The target was a YgjP-like metallopeptidase domain-containing protein from Propionibacteriales: MSSEQYQVRRSARRRTTMGIMREGGTLVVVVPARMTRQQERELVPAFVSRYLQHESRRRPPAADHDLTERALALFERYLAEPGSGTPRVSVAWSARQQQRWGSCTTATGEIRLSDRLQAMPDWVADYVLMHELTHLLERTHSPRFHDLVARYPHSERAKGFLEGWQAGQNLPPAEL

The starting design was a 73-residue minibinder: GKPPRWKVVDEEVEEFDVDGEDFLQLFATLRDENDPDELDPDPEEDRLIPYRENGVWRILDEYDLEEEEEEEE

Predicted starting complex, target first:
């Protein structure tokens, strides 16, 4: 049985509501300040359990047909080997954590791309697709992983673009 | 007086995004069976609002318990 840590905060304004959301990695439950410790013990654990059930059942965003076709074409062109089958993948634009441009759930073949990539050239998005597709073949960023991603001709160019984009987020606008 | 006998009478799940990050909130309405007419006047104001502060996500609850020193004469 997995036990989830959570924090209870009491709100003087709340009279007849409670809410729960993650703050970073920690669940925070906000209850009315006048809720007794006994009522907290009676209500909050079940409320947390229901939150965790909803969280575990979240569906991925609907697959984007064109992105999925692009991913399959990239896989066939650069990653497939003779006699290998077509992978099961689905690709969607998604809101995502700022730390990553894409993600891959290898057990399901679900790939999500940051929608920020839509403001960039297509060859940058294709590099991110190549990176995530390669996780279907190599889980870690081993030397083999890097060799596979490098089969895409624009990999170094796209890496440079993304690094420049990230570095530019904190610079003043260039004059001239 | 009677201790409160609160019961969850409604519950709503919300999914939304803020600045590209996905959030899930579960929001419950309570009823005190010993005072069934007591309700929040603006329950939508009780929804949690995530915001980013110094690279870290925080949750805004418009009321918190940091106001314990307001009793000056």
């Amino acid at each position: 049985m997995s036990s989830e840590q959570y924090q209870v905060r009491r709100s003087a304004r709340r009279r007849t509501t409670m809410g729960i959301m993650r703050e970073g990695g920690t669940l925070v439950v906000v209850v009315p300040a006048r809720m007794t410790r006994q009522q907290e013990r009676e209500l909050v654990p079940a409320f947390v359990s229901r939150y965790l059930q909803h969280e575990s059942r979240r569906r991925p965003p609907a697959a984007d047909h064109d992105l999925t076709e692009r991913a399959l074409a990239l896989f066939e062109r650069y990653l497939a080997e003779p006699g290998s089958g077509t992978p099961r993948v689905s690709v969607a634009w998604s809101a995502r954590q700022q730390q990553r441009w894409g993600s891959c759930t290898t057990a399901t073949g679900e790939i999500r791309l940051s929608d920020r990539l839509q403001a960039m050239p297509d060859w940058v998005a294709d590099y991110v697709l190549m990176h995530e597709l390669t996780h279907l073949l190599e889980r870690t960023h081993s030397p083999r992983f890097h060799d596979l991603v490098a089969r895409y001709p624009h990999s170094e160019r796209a890496k440079g673009f993304l690094e420049g984009w990230q570095a530019g987020q904190n610079l003043p606008p260039a004059e001239l | 007086g009677k201790p409160p006998r609160w019961k969850v009478v409604d519950e709503e799940v919300e999914e939304f995004d803020v600045d590209g990050e996905d959030f899930l909130q579960l929001f419950a309405t309570l009823r005190d069976e010993n005072d069934p007419d007591e309700l929040d006047p603006d329950p939508e104001e009780d929804r949690l609002i995530p915001y980013r502060e110094n690279g870290v996500w925080r949750i805004l609850d418009e009321y918190d318990l940091e106001e314990e020193e307001e009793e000056e004469e």

The binder's second strand paired with the target's backbone at Thr16, Met18 and Ile20. Around this strand the target offered a helix bearing Phe47, Tyr51 and His54, a hydrophobic patch at Met21 and Val30, and a basic loop, Arg13 to Arg15. All structures and binding effects here are model predictions, not experimental findings.

## Candidate 1

D22E and F27R replaced an aspartate grazing target Arg58 and a phenylalanine against target Thr17. Predicted affinity stayed about level with the parent sequence, the best design so far, which was retained. Binder Glu22 formed a salt bridge with Arg58 while Arg27 lost the packing, perhaps cancelling the gain.

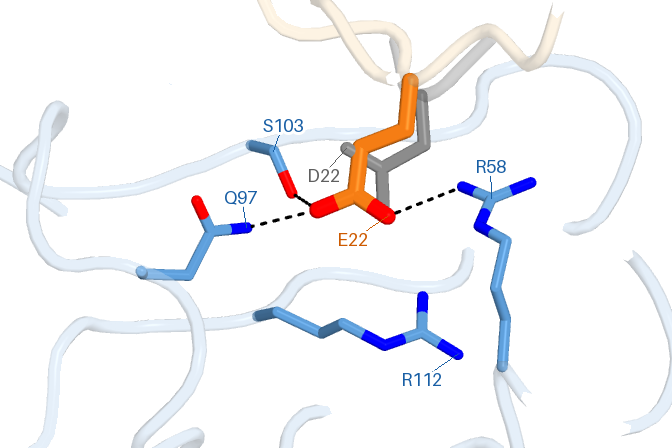
D22E near target Arg58, with the old side chain gray, the new one orange and target residues blue. These views use one predicted model apiece and draw its polar contacts as dashes; the discussion ignores those that don't recur across predictions.

## Candidate 2

W6Y changed a tryptophan against target Arg34 and Met35, and D46N an aspartate hydrogen-bonded to target Arg14 and Thr17. With both, affinity was predicted to rise, and they were carried forward. Binder Tyr6 lay against target Arg15, Pro32, Met35 and Gln39 and hydrogen-bonded to the Arg15 backbone, while Asn46 kept only its backbone bond. The smaller, hydroxyl-bearing ring may fit better, though neither change was tested alone.

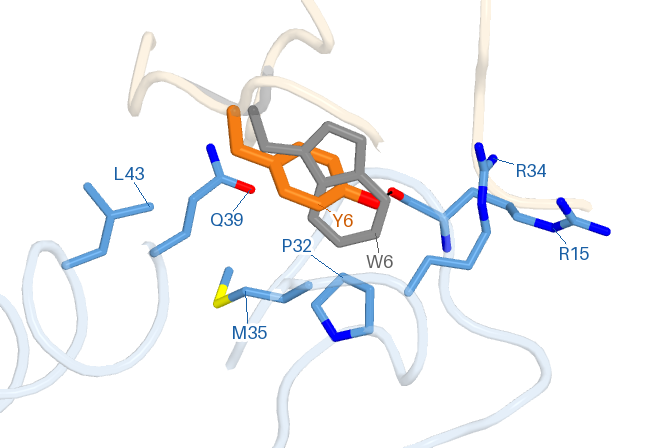
W6Y among target Arg15, Pro32, Met35 and Gln39.

## Candidate 3

E11R, L30R, D40E and Y63W altered, respectively, a salt bridge to target Arg50, packing against Met18 and Pro32, hydrogen bonds around Thr16, and contact with Arg13 and Arg14. Predicted binding was far weaker. No reliable pose emerged, though two added arginines plausibly suited this basic site poorly.

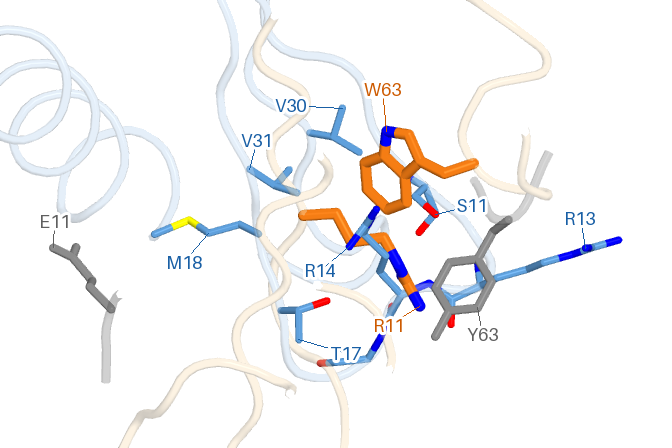
Y63W and E11R on the parent's pose, with target residues including Arg13, Arg14 and Met18.

## Candidate 4

V13P and I59V changed residues touching target His54 and Met21, respectively; L39V and N54G changed loop residues with little or no contact. The set likely made a tighter binder, and all four entered the parent sequence. Binder Val59 added target Val28 to its contacts, but so small a difference hardly explains the gain.

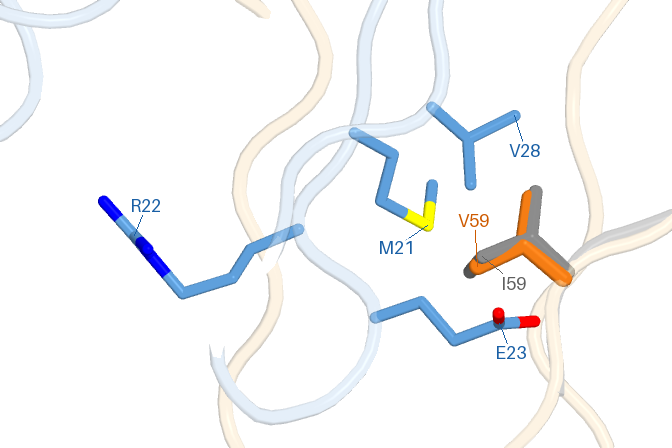
I59V beside target Met21, Glu23 and Val28.

## Candidate 5

G20L replaced a glycine near target Gln99, L26Y a leucine between target Ile20 and the helix, F27L the ring on target Thr17, and E38D the partner of target Arg15. Predicted affinity fell sharply, with no dependable pose. Tyrosine may have crowded the leucine's pocket, or the loop may have needed its glycine.

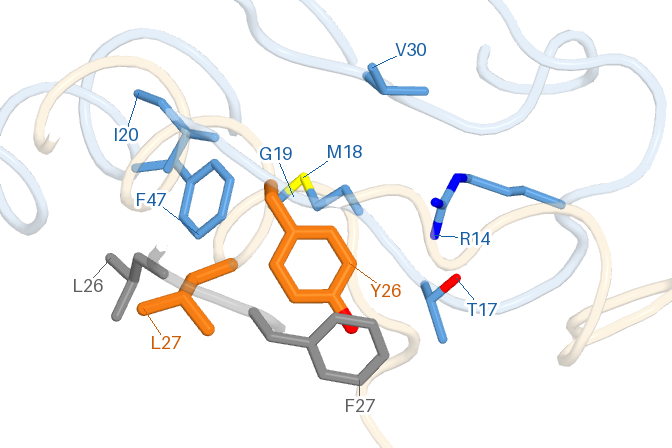
L26Y and F27L on the parent's pose, near target Thr17, Ile20 and Phe47.

## Candidate 6

Q25M changed a glutamine on target Met21, and D61E an aspartate bonded to target Ser11 and Arg14. A binder carrying both was expected to lose affinity. Those contacts survived and Glu61 reached target Val30, but binder Pro41, Tyr63 and Glu66 lost contacts with the basic loop, possibly nudged by the longer acid.

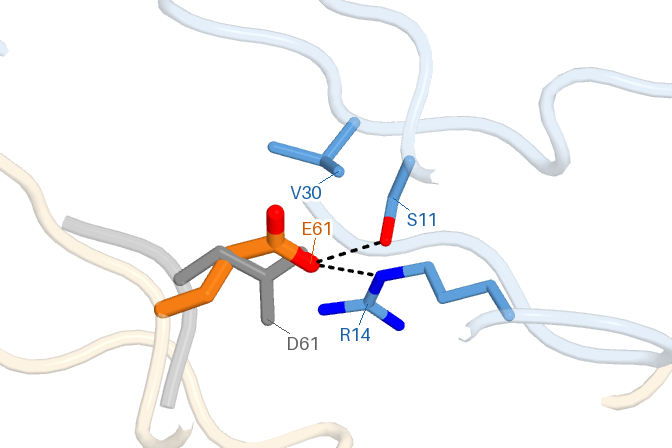
D61E with target Ser11, Arg14 and Val30.

## Candidate 7

P4G replaced a proline against target Arg34, and E38Y the glutamate paired with target Arg15. The prediction was weaker binding. The pose shifted, binder Gly4 made no lasting contact, and Tyr38 touched only target Thr16. Losing both a rigid residue and a charge pair probably loosened this edge.

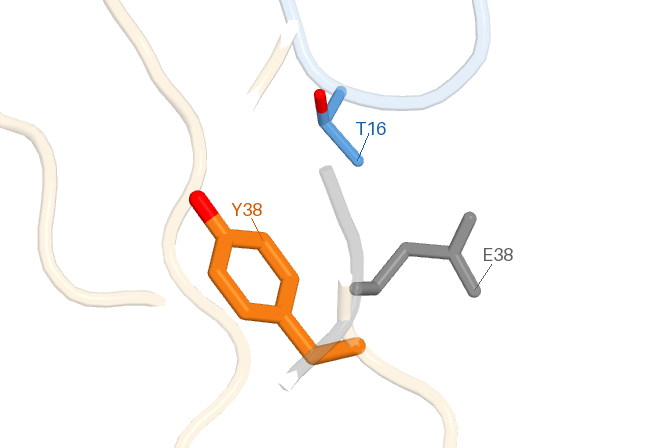
E38Y beside target Thr16.

## Candidate 8

N46L changed an asparagine whose backbone bonded to target Arg14, and L48F a leucine on the hydrophobic patch. The result was likely a looser binder. Both positions kept their contacts, leaving the cause unclear, although binder Val59 lost its bond to target Arg9, perhaps through added bulk nearby.

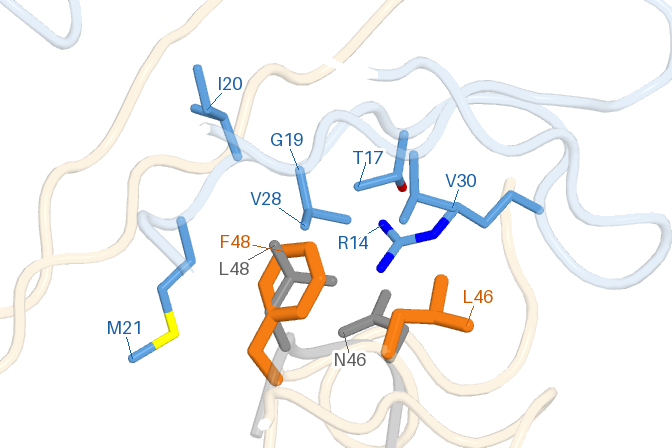
L48F and N46L with target Arg14, Met21 and Val30.

## Candidate 9

P41D, Y63D and E67Y replaced residues on or near target Arg13, and L48M the leucine on the patch. Computed affinity fell. In a shifted pose, binder Asp41 hydrogen-bonded along target Arg15 to Thr17 and Met48 still covered the patch, but Asp63 lost contact and Asp40 gave up a bond. The new interactions may have displaced better ones.

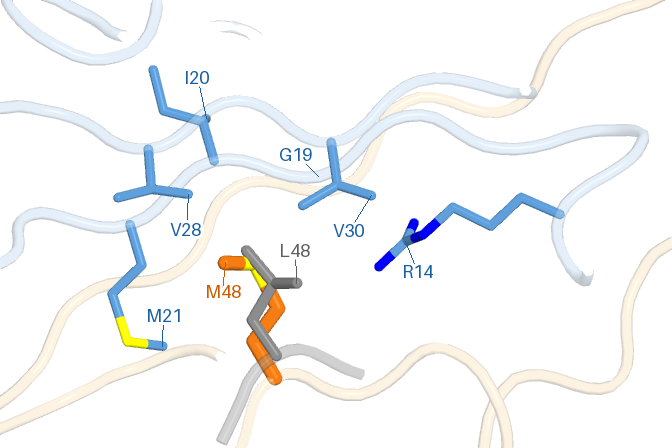
L48M against target Met21, Val28 and Val30.

## Candidate 10

R5K changed an arginine brushing target Gln39, and L26I the leucine between target Ile20 and the helix. With both, affinity was expected to hold roughly steady, and neither was kept. Binder Ile26 lost target Arg50 but preserved the backbone pairing and aromatic neighbours, suggesting that a similarly sized hydrophobe sufficed.

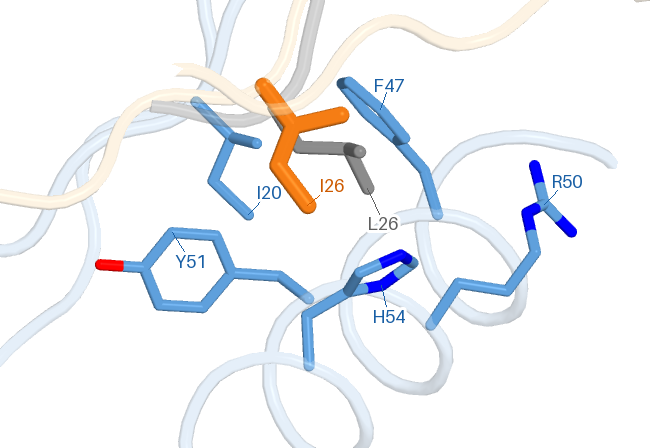
L26I among target Ile20, Phe47, Arg50, Tyr51 and His54.

## Candidate 11

E11V and L26R replaced two residues against target Phe47 and Arg50, while R47Y and Y63L changed two by the basic loop. Modelled binding weakened greatly. The pose moved, binder Val11 could not form the Arg50 salt bridge, and Arg26 stopped packing against target Ile20. A charge in that hydrophobic pocket was a plausible cause, though not an isolated one.

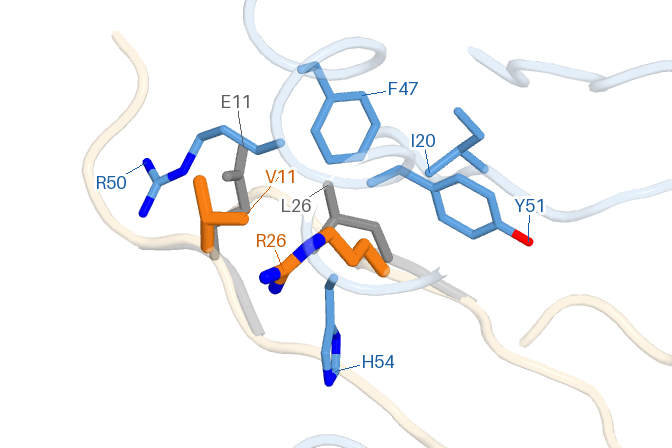
L26R and E11V near target Ile20, Phe47 and Arg50.

## Candidate 12

P4L and V59S changed residues against target Arg34 and the hydrophobic patch; E15Q and E66G replaced the salt-bridge partners of target Arg58 and Arg13. This likely made a much looser binder. Binder Leu4 kept its contact, but both bridges vanished and Ser59 held only a backbone bond, so lost charge pairing and lost packing probably compounded.

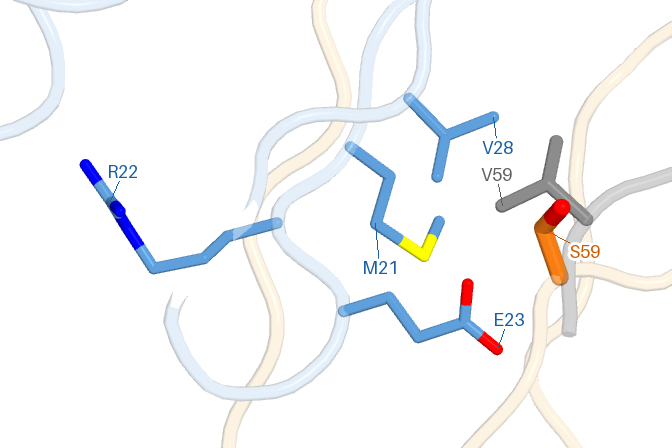
V59S beside target Met21, Glu23 and Val28.

## Candidate 13

E15D shortened the acid paired with target Arg58, and N46Y replaced the asparagine bonded to target Arg14. Predicted affinity dropped. The salt bridge and backbone bond both persisted, so the contacts do not explain the loss.

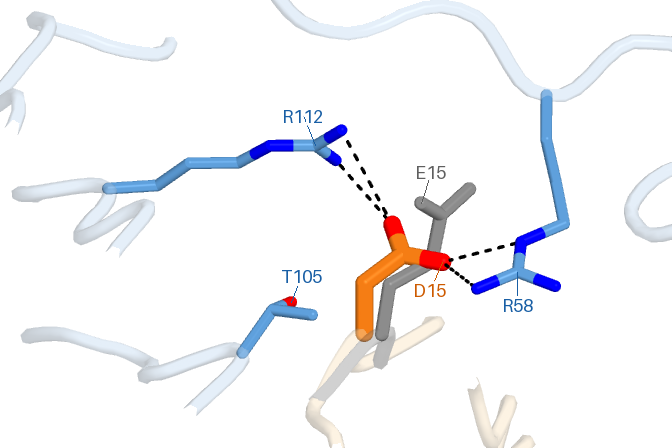
E15D with target Arg58, Thr105 and Arg112.

## Candidate 14

Y6S and F27Q removed rings from target Pro32 and Thr17, D40Y replaced the aspartate bonded along target Arg15 to Thr17, and R47Y an arginine skimming target Arg14. Together they were predicted to cut affinity steeply. Binder Ser6 made just a hydrogen bond to target Gln39, and the other three scarcely reached the target. Stripping several anchors at once probably accounted for it.

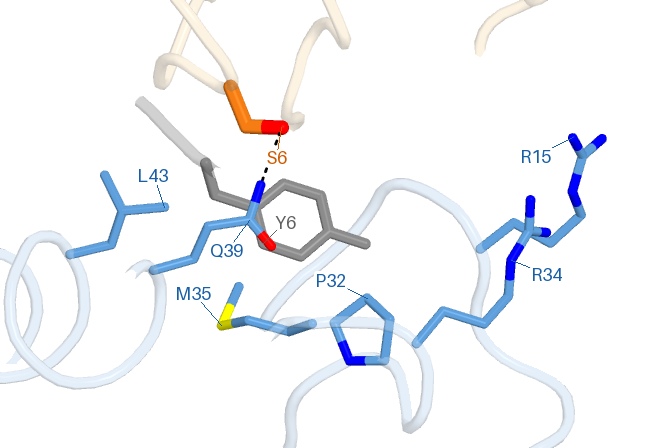
Y6S among target Arg15, Pro32, Met35 and Gln39.

## Candidate 15

R5Q and G20E changed loop residues that only grazed target Gln39 and Gln99. The prediction was far weaker binding, without a trustworthy pose. Such faint contacts cannot explain that, but both candidates replacing binder Gly20 lost their pose, hinting that the turn needed glycine's backbone freedom.

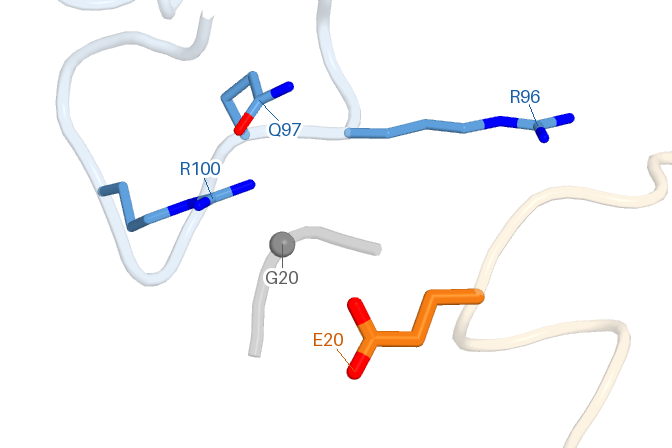
G20E on the parent's pose, near target Arg96, Gln97 and Arg100.

## Candidate 16

L26I and L30H changed the leucines paired with target Ile20 and Thr16, the second also nestled against Met18 and Pro32. They likely gave a far looser binder. The pose shifted, and binder His30 kept its backbone bond but none of the packing. Since L26I had been tolerated earlier, the more polar histidine was the likelier cause.

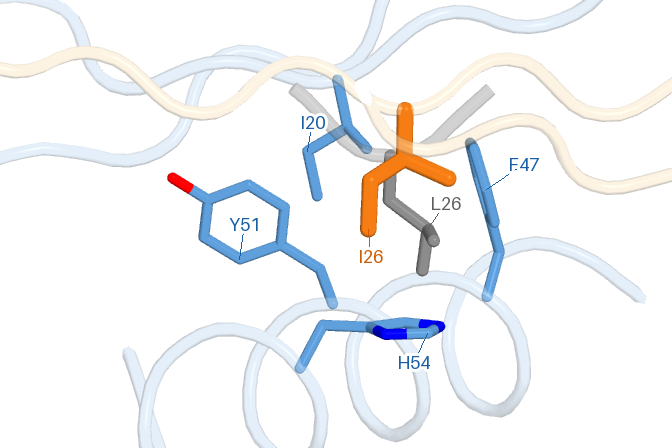
L26I with target Ile20, Phe47, Tyr51 and His54.

## Candidate 17

L26I returned to the pocket by target Ile20, now with L60I at a leucine just reaching target Arg9. Computed affinity stayed about level, and the parent sequence stood. Binder Ile26 again kept most of its packing, and Ile60 lost a contact that apparently mattered little.

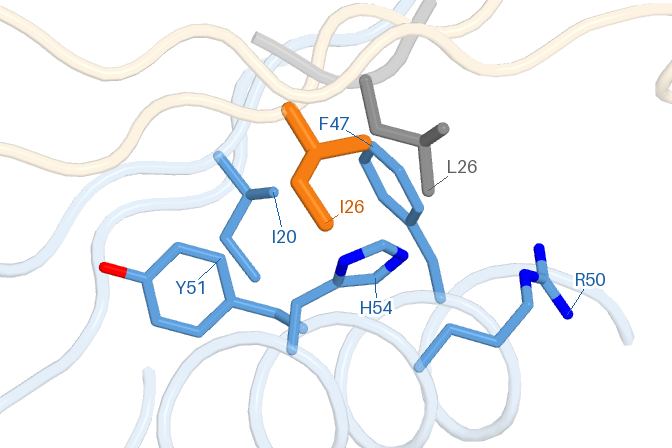
L26I beside target Ile20, Phe47, Arg50, Tyr51 and His54.

## Candidate 18

L48E replaced the leucine on target Met21 and Val30, and Y63W the tyrosine against target Arg13 and Arg14. With both, affinity was expected to fall heavily. The pose shifted, binder Glu48 left the patch for a salt bridge with target Arg14, and Trp63 hardly touched Arg13. The new charge pair apparently could not repay the lost packing.

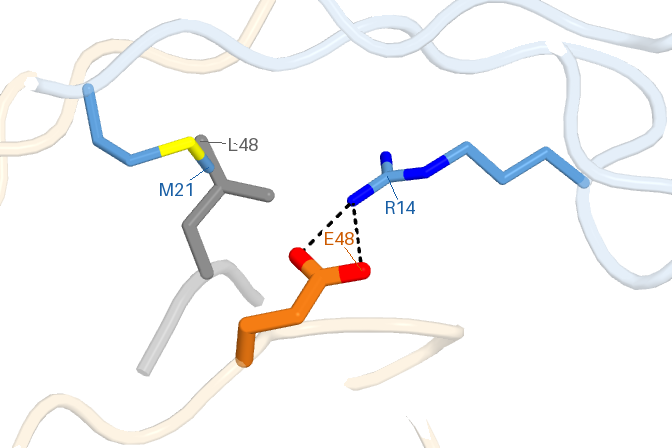
L48E with target Arg14 and Met21.

## What the target wants

The best design by prediction was candidate 4, carrying W6Y, V13P, L39V, D46N, N54G and I59V: GKPPRYKVVDEEPEEFDVDGEDFLQLFATLRDENDPDEVDPDPEENRLIPYREGGVWRVLDEYDLEEEEEEEE

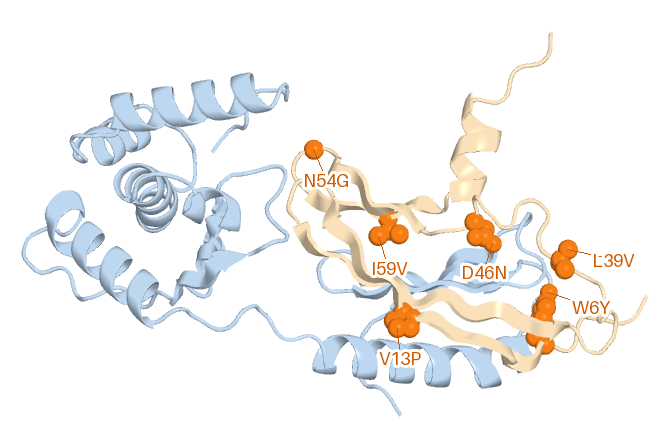
The final complex, target pale blue and binder pale orange, with side chains that differ from the start as orange spheres.

The predictions favored a binder strand pairing with the target through Leu26, Ala28 and Leu30, with aliphatic side chains there (isoleucine also served at 26) and at Leu48 and Val59 over the hydrophobic patch. They favored Tyr6 against target Pro32 and Met35, Tyr63 on the basic loop, and Asp40 hydrogen-bonding around target Thr16. At the rim, binder Glu11, Glu15, Asp22, Glu38, Asp61 and Glu66 each met a target arginine.

Because changes always came in groups, the cautions are inferences. The predictions argued against charged or polar residues at binder positions 26, 30, 48 and 59, large rings at 26 or 48, removing the rim's acids, and replacing Gly20. Even swapping one acid for the other was not reliably safe, and new polar contacts did not make up for a disturbed fit.